Client: The target is a DUF4440 domain-containing protein from Pseudomonadota.

Target sequence: MMSDTETTVRSLYAALERGDAAAALALFDPHIKWTEAKSSPYYQGTVEGVDAVVKTVLEPIANDFDKFVIEPVQFVTESDRCAAFGLYSGPVRATGRHLEADFVHLWTVRDGRLTSFRQYTDGAAWIEAFAKR

Starting binder: SNETLEEIVKELREKLRQAEEAADKFEKEGPKSEEARQAYLVIRVTLIFIKQALGRIARKIEELSQ

Consultant: All structures and binding effects discussed here are predictions, and none has been measured.

Client: What does p.Arg37Tyr do to the binder?

Consultant: Predicted binding is improved, and this becomes the reference. In the binder's second helix, Arg37 forms a salt bridge with target Asp51, whereas tyrosine only grazes it. That bridge seems dispensable, though the contacts don't explain the gain.

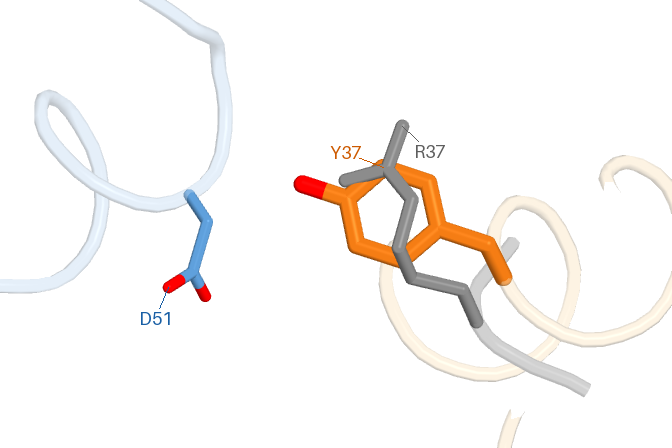
Position 37 with p.Arg37Tyr beside target Asp51, with the old side chain gray, the new one orange and target residues blue. Dashes in these pictures mark polar contacts in a single prediction; the description keeps to bonds found in a majority of the models.

Client: And p.Asn2Leu + p.Ile48Val + p.Arg56Glu?

Consultant: The model makes this more likely to bind, so all three carry forward. Val48 keeps isoleucine's packing on target Leu58 and Glu59 and adds Ala62. Glu56 gives up a backbone hydrogen bond to target Asp66 but pairs with Lys67, where arginine offered a like charge. Binder Arg44 gains a salt bridge to target Asp51, while binder Glu27 loses one to Lys55. Position 2 makes no lasting contact. No single mutation can take the credit.

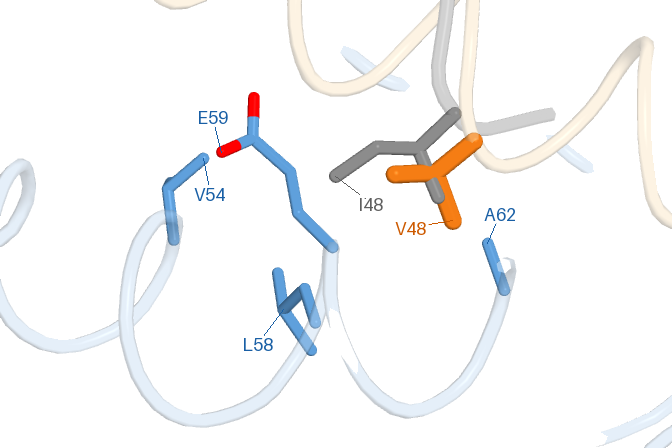
The p.Ile48Val site with target Val54, Leu58, Glu59 and Ala62.

Client: What about p.Val48Pro + p.Phe49Met + p.Glu56Tyr?

Consultant: Predicted binding is greatly reduced, and the model cannot place the binder reliably. Proline probably distorts the contact helix. Methionine also replaces the ring lying against target Leu16, Gly19, Asp20 and Ala21, and tyrosine removes the charge facing target Lys67.

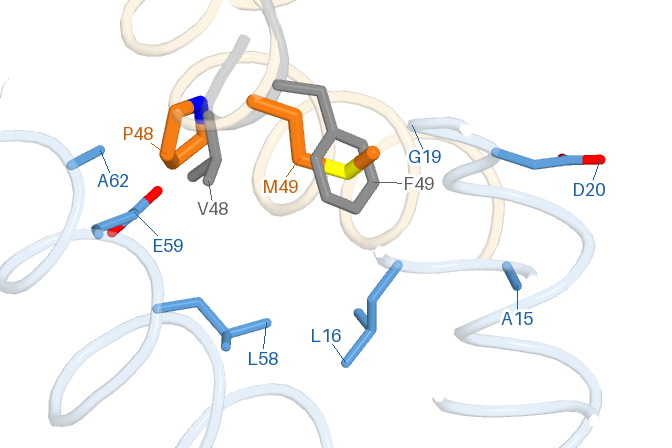
Mutations p.Phe49Met and p.Val48Pro overlaid on the reference pose, near target Leu16, Gly19, Leu58 and Ala62.

Client: How does p.Tyr37Arg + p.Val45Phe + p.Glu56Leu fare?

Consultant: It is far less likely to bind, by the model, and has no dependable pose. Binder Val45 nestles against target Ala21, Leu25 and Val54, where phenylalanine may be too bulky. The step also undoes the favorable Tyr37 and removes Glu56's charge.

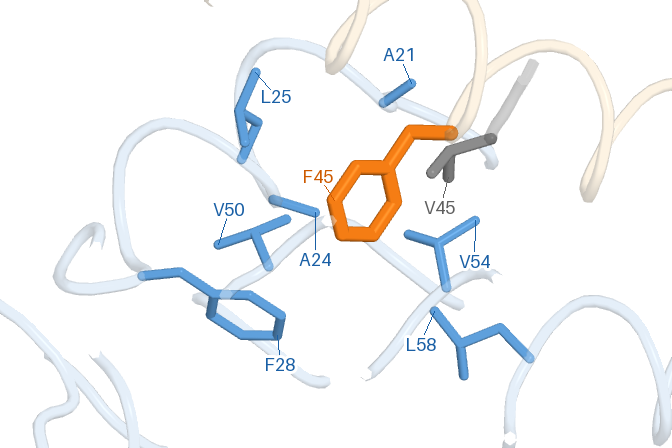
The p.Val45Phe site with target Ala21, Leu25, Val54 and Leu58.

Client: Suppose we take p.Thr46Leu + p.Phe49Ile + p.Glu56Ser + p.Arg59Phe?

Consultant: Predicted binding falls sharply. Ile49 still reaches target Gly19 and Ala21 but loses Leu16 and Asp20. Ser56 touches target Lys67 without a salt bridge, and Phe59 loses arginine's bridge to target Asp66 and its packing on Pro91. Leu46, like threonine, only brushes target Ala21, offering little in return.

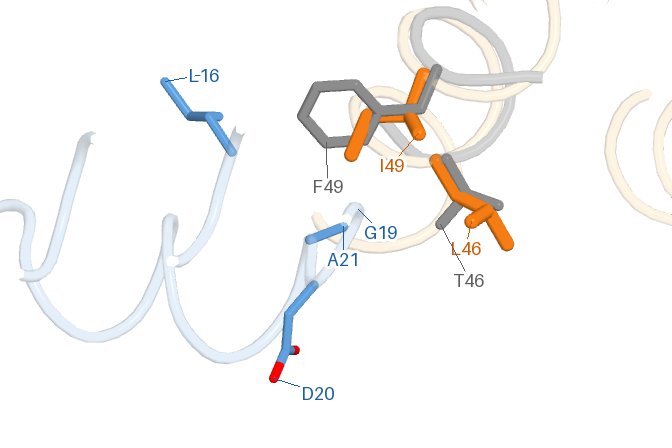
Mutations p.Phe49Ile and p.Thr46Leu beside target Leu16, Gly19, Asp20 and Ala21.

Client: What happens with p.Val9Leu + p.Ala19Thr + p.Pro31Ile?

Consultant: Predicted binding is improved, giving a new reference. These positions, in the binder's first helix and connecting loop, have no sustained target contact before or after. Binder Lys51 now packs on target Ala62, so the effect may be indirect, through the binder's fold.

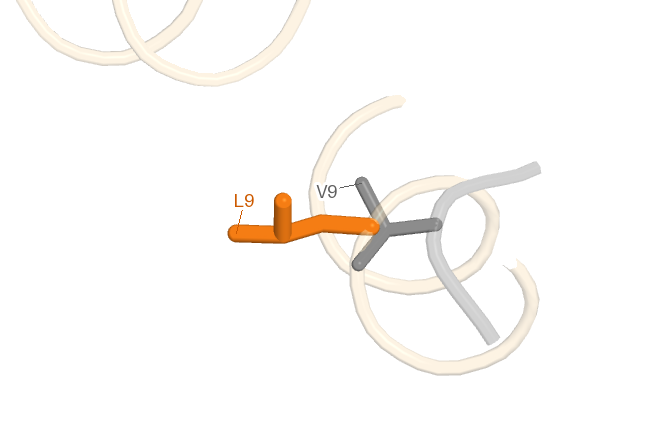
The p.Val9Leu site, with no target residue close enough to draw.

Client: And p.Leu47Ala alone?

Consultant: By the model, it is less likely to bind, so leucine stays. Neither side chain holds a target contact. Binder Gln52 loses its packing on target Lys67, although binder Lys51 gains a hydrogen bond to Asn63. Leucine may support the contact helix from within the binder.

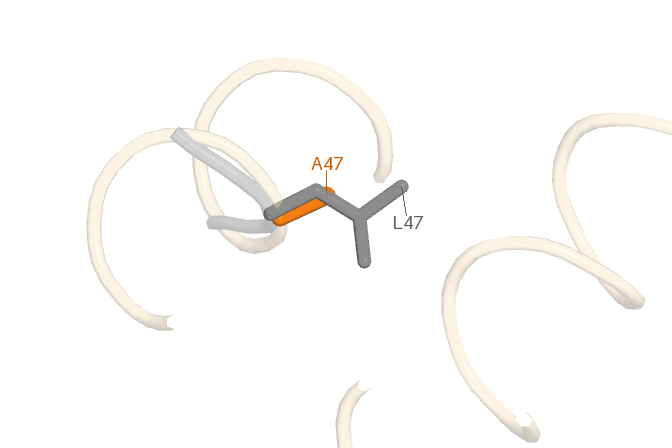
The p.Leu47Ala site, with no target residue near enough to show.

Client: What of p.Arg44Glu + p.Phe49Met + p.Gln52Arg + p.Glu56Met?

Consultant: There is a large reduction in predicted binding, with no trustworthy pose. Binder Arg44 bridges target Asp51 and Glu59, which would be expected to repel glutamate. Binder Gln52 hydrogen-bonds to the backbone of target Phe65 and Phe68, a fit arginine may not reproduce. The Phe49 ring and Glu56 charge go too.

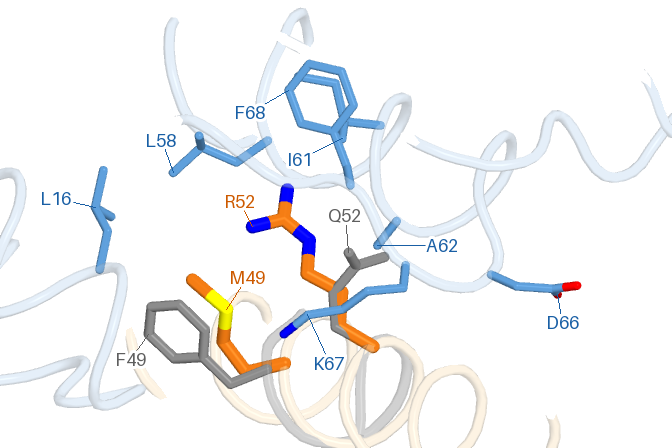
Mutations p.Phe49Met and p.Gln52Arg overlaid on the reference pose, near target Leu16, Ala62, Lys67 and Phe68.

Client: How about p.Leu41Phe + p.Thr46Phe + p.Arg59Ile?

Consultant: The model finds this much less likely to bind and settles on no pose. Binder Leu41 rests on target Val50 and Asp51, and Thr46 skims target Ala21, so rings could crowd either spot. Isoleucine cannot replace Arg59's salt bridge to target Asp66.

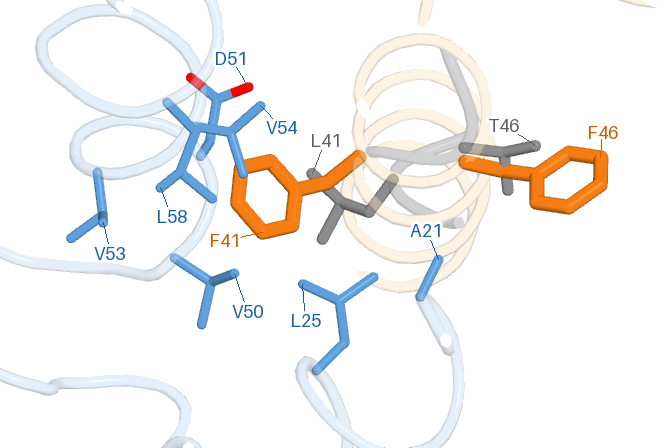
Mutations p.Leu41Phe and p.Thr46Phe overlaid on the reference pose, near target Ala21, Leu25, Val50 and Asp51.

Client: Where does p.Leu41Asn + p.Phe49Tyr + p.Lys51Leu lead?

Consultant: To greatly reduced predicted binding and an uncertain placement. Asparagine would bring a polar group against target Val50, and tyrosine a hydroxyl toward the largely nonpolar patch around target Leu16. Leucine replaces the lysine resting on target Ala62. Their separate costs are unknown.

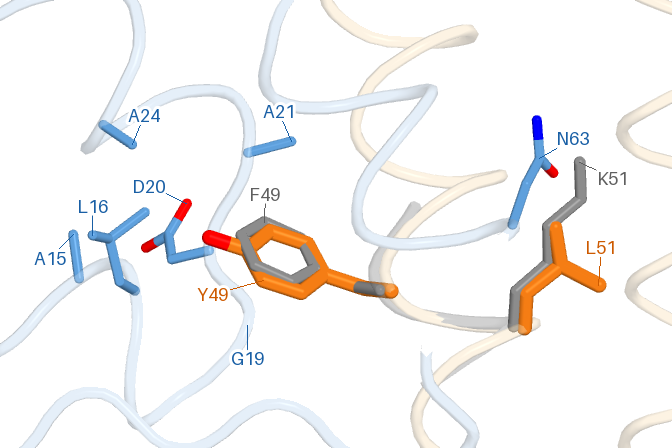
Mutations p.Lys51Leu and p.Phe49Tyr overlaid on the reference pose, near target Leu16, Gly19, Ala21 and Asn63.

Client: And p.Val42Gly + p.Arg44Lys + p.Phe49His?

Consultant: Predicted binding drops steeply, without a reliable pose. Glycine removes the side chain covering target Ala22 and Leu25 and may loosen the helix. Lysine keeps the charge but may not span target Asp51 and Glu59 as arginine does. Histidine is smaller and more polar than phenylalanine.

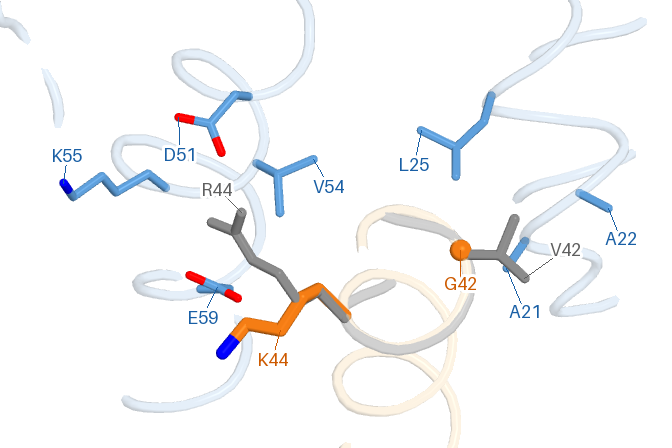
Mutations p.Arg44Lys and p.Val42Gly overlaid on the reference pose, near target Ala22, Leu25, Asp51 and Glu59.

Client: What does p.Glu6Ala + p.Ala22Glu + p.Phe49Gln + p.Gln52Met give?

Consultant: A design far less likely to bind, by the model. Gln49 retains only target Gly19, losing Leu16 and Ala21. Met52 packs broadly, on target Ile61, Ala62 and Phe65 through Phe68, but lacks glutamine's hydrogen bonds to their backbone at Phe65 and Phe68. Binder positions 6 and 22 stay off the interface.

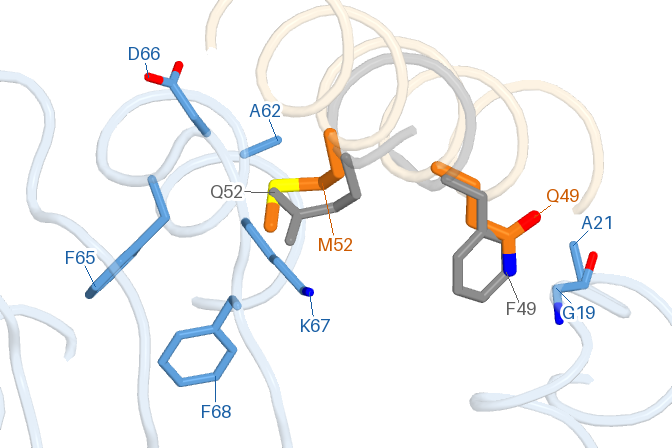
Mutations p.Gln52Met and p.Phe49Gln with target Gly19, Ala21, Phe65 and Phe68.

Client: What about p.Glu20Asn + p.Ala23Ile + p.Ala53Asp + p.Ala58Ser?

Consultant: Predicted binding is improved, and the reference takes all four. Only Asp53 reaches the target, lightly touching Lys67, whose positive charge may suit it. Binder Lys51 gains a hydrogen bond to target Asn63, but that also appears with p.Leu47Ala, so the contacts explain little.

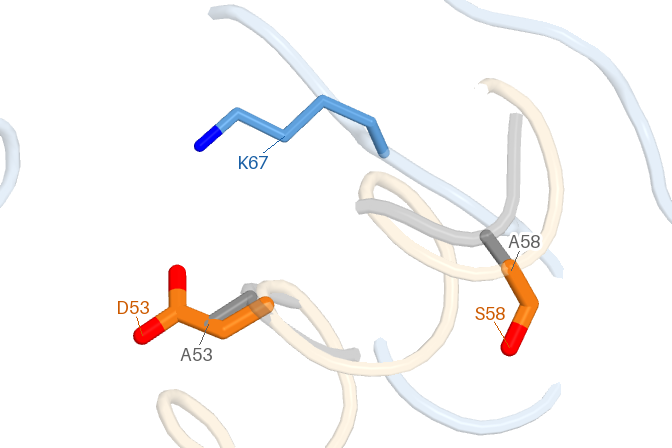
Mutations p.Ala53Asp and p.Ala58Ser with target Lys67.

Client: And p.Leu41Val + p.Gly55Asn + p.Arg59Lys?

Consultant: Predicted binding is much reduced. The shorter Val41 touches target Leu25 instead of Val50 and Asp51. Asn55 hydrogen-bonds to the backbone of target Asp66, which glycine merely grazes, but Lys59 loses both Asp66 and Pro91. Binder Val48 and Lys51 also lose contacts, suggesting a shifted helix.

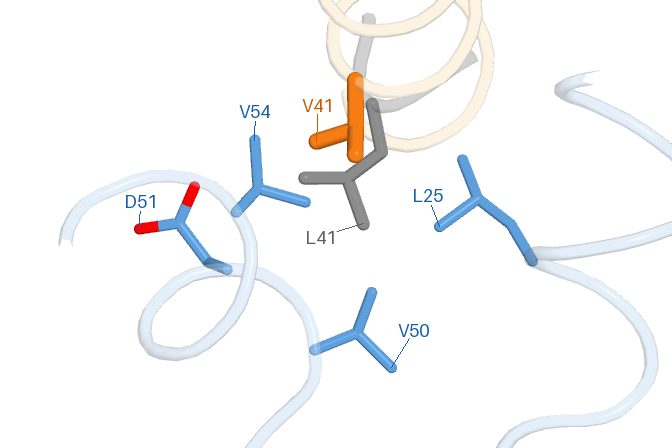
The p.Leu41Val site with target Leu25, Val50, Asp51 and Val54.

Client: How does p.Tyr37His + p.Leu41Tyr + p.Val45Phe come out?

Consultant: The model rates it much less likely to bind and offers no firm pose. Rings replace the aliphatic side chains against target Val50, Leu25 and Val54, plausibly holding the helix away. Tyr37 has only a glancing contact with target Asp51, so histidine's part is unclear.

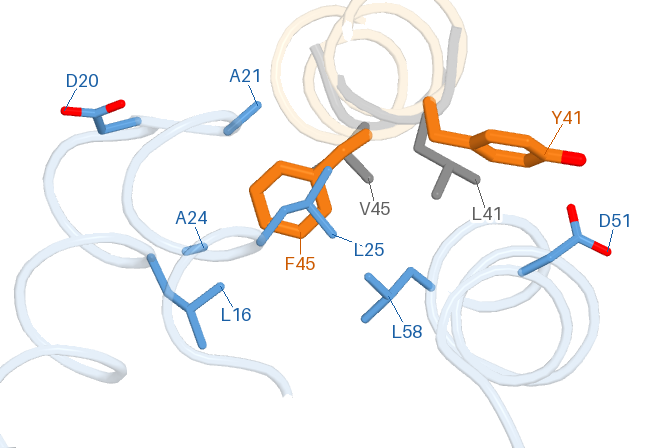
Mutations p.Val45Phe and p.Leu41Tyr overlaid on the reference pose, near target Ala21, Leu25, Asp51 and Leu58.

Client: What follows from p.Val42Phe + p.Gln52Met + p.Gly55Phe?

Consultant: A large fall in predicted binding. Phe42 trades target Leu25 for Ala21, and Met52 again forfeits the backbone hydrogen bonds. Phe55 packs on target Asp66 and Arg93, while binder Arg59 leaves Pro91. The new packing apparently cannot offset the losses.

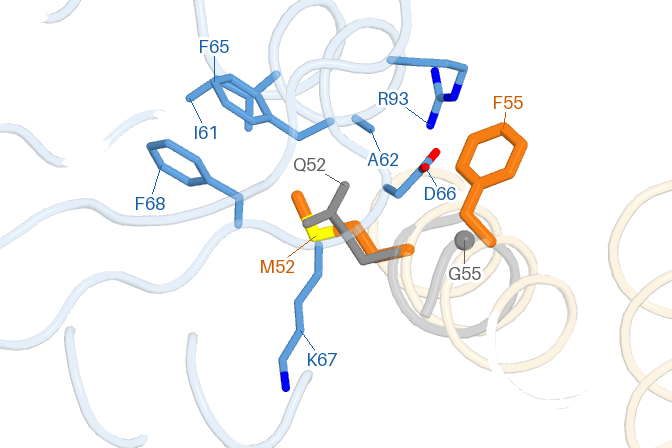
Mutations p.Gln52Met and p.Gly55Phe with target Phe65, Asp66, Phe68 and Arg93.

Client: And p.Val45Leu + p.Val48Leu + p.Glu56Leu?

Consultant: Predicted binding is greatly reduced. Leu48 keeps valine's partners, but Leu45 loses target Val54, Leu56 loses the salt bridge to target Lys67, and binder Lys51 leaves Ala62. Extra bulk, lost charge or both could be responsible.

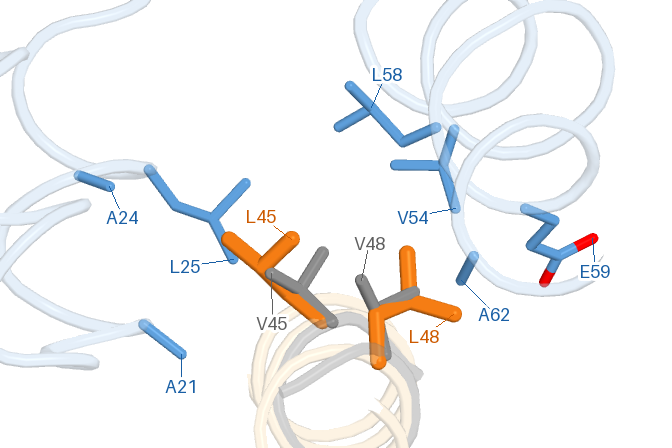
Mutations p.Val45Leu and p.Val48Leu with target Leu25, Val54, Leu58 and Ala62.

Client: Which design is best overall, and what does this target want?

Consultant: The best is the reference from step 13, combining steps 1, 2, 6 and 13. The model makes it far more likely to bind than the start, with a confident interface.

Final binder: SLETLEEILKELREKLRQTNEAIDKFEKEGIKSEEAYQAYLVIRVTLVFIKQDLGEISRKIEELSQ

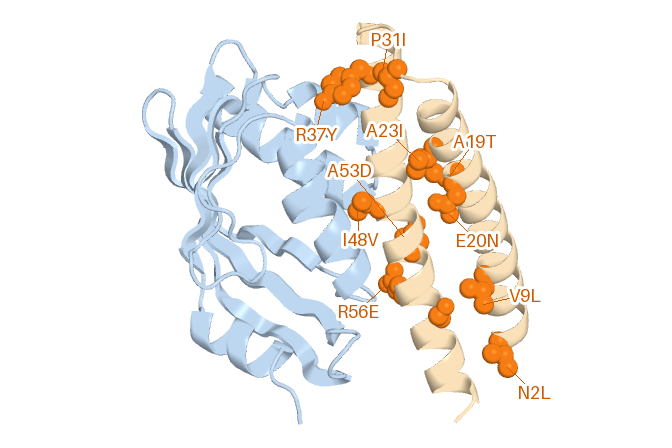
The whole final complex, with the target pale blue, the binder pale orange and side chains that differ from the start as orange spheres.

Consultant: The predictions favor one helix with a closely fitted nonpolar face. Binder Leu41 covers target Val50, compact valines at 42, 45 and 48 meet target Leu25, Val54 and Leu58, and binder Phe49 lies across target Leu16, Gly19 and Ala21.

Around that face, they favor matched polar partners: binder Arg44 for target Asp51 and Glu59, Lys51 for target Asn63, Gln52 for the target loop's backbone, Glu56 for target Lys67 and Arg59 for target Asp66. Behind it, they prefer leucine to alanine at binder position 47.

They disfavor designs with rings at binder positions 41, 42 or 45, proline or glycine replacing the valines, substitutes for Phe49, or broken charge pairs at 44, 56 and 59. Those mutations all come in groups, so each individual preference remains an inference.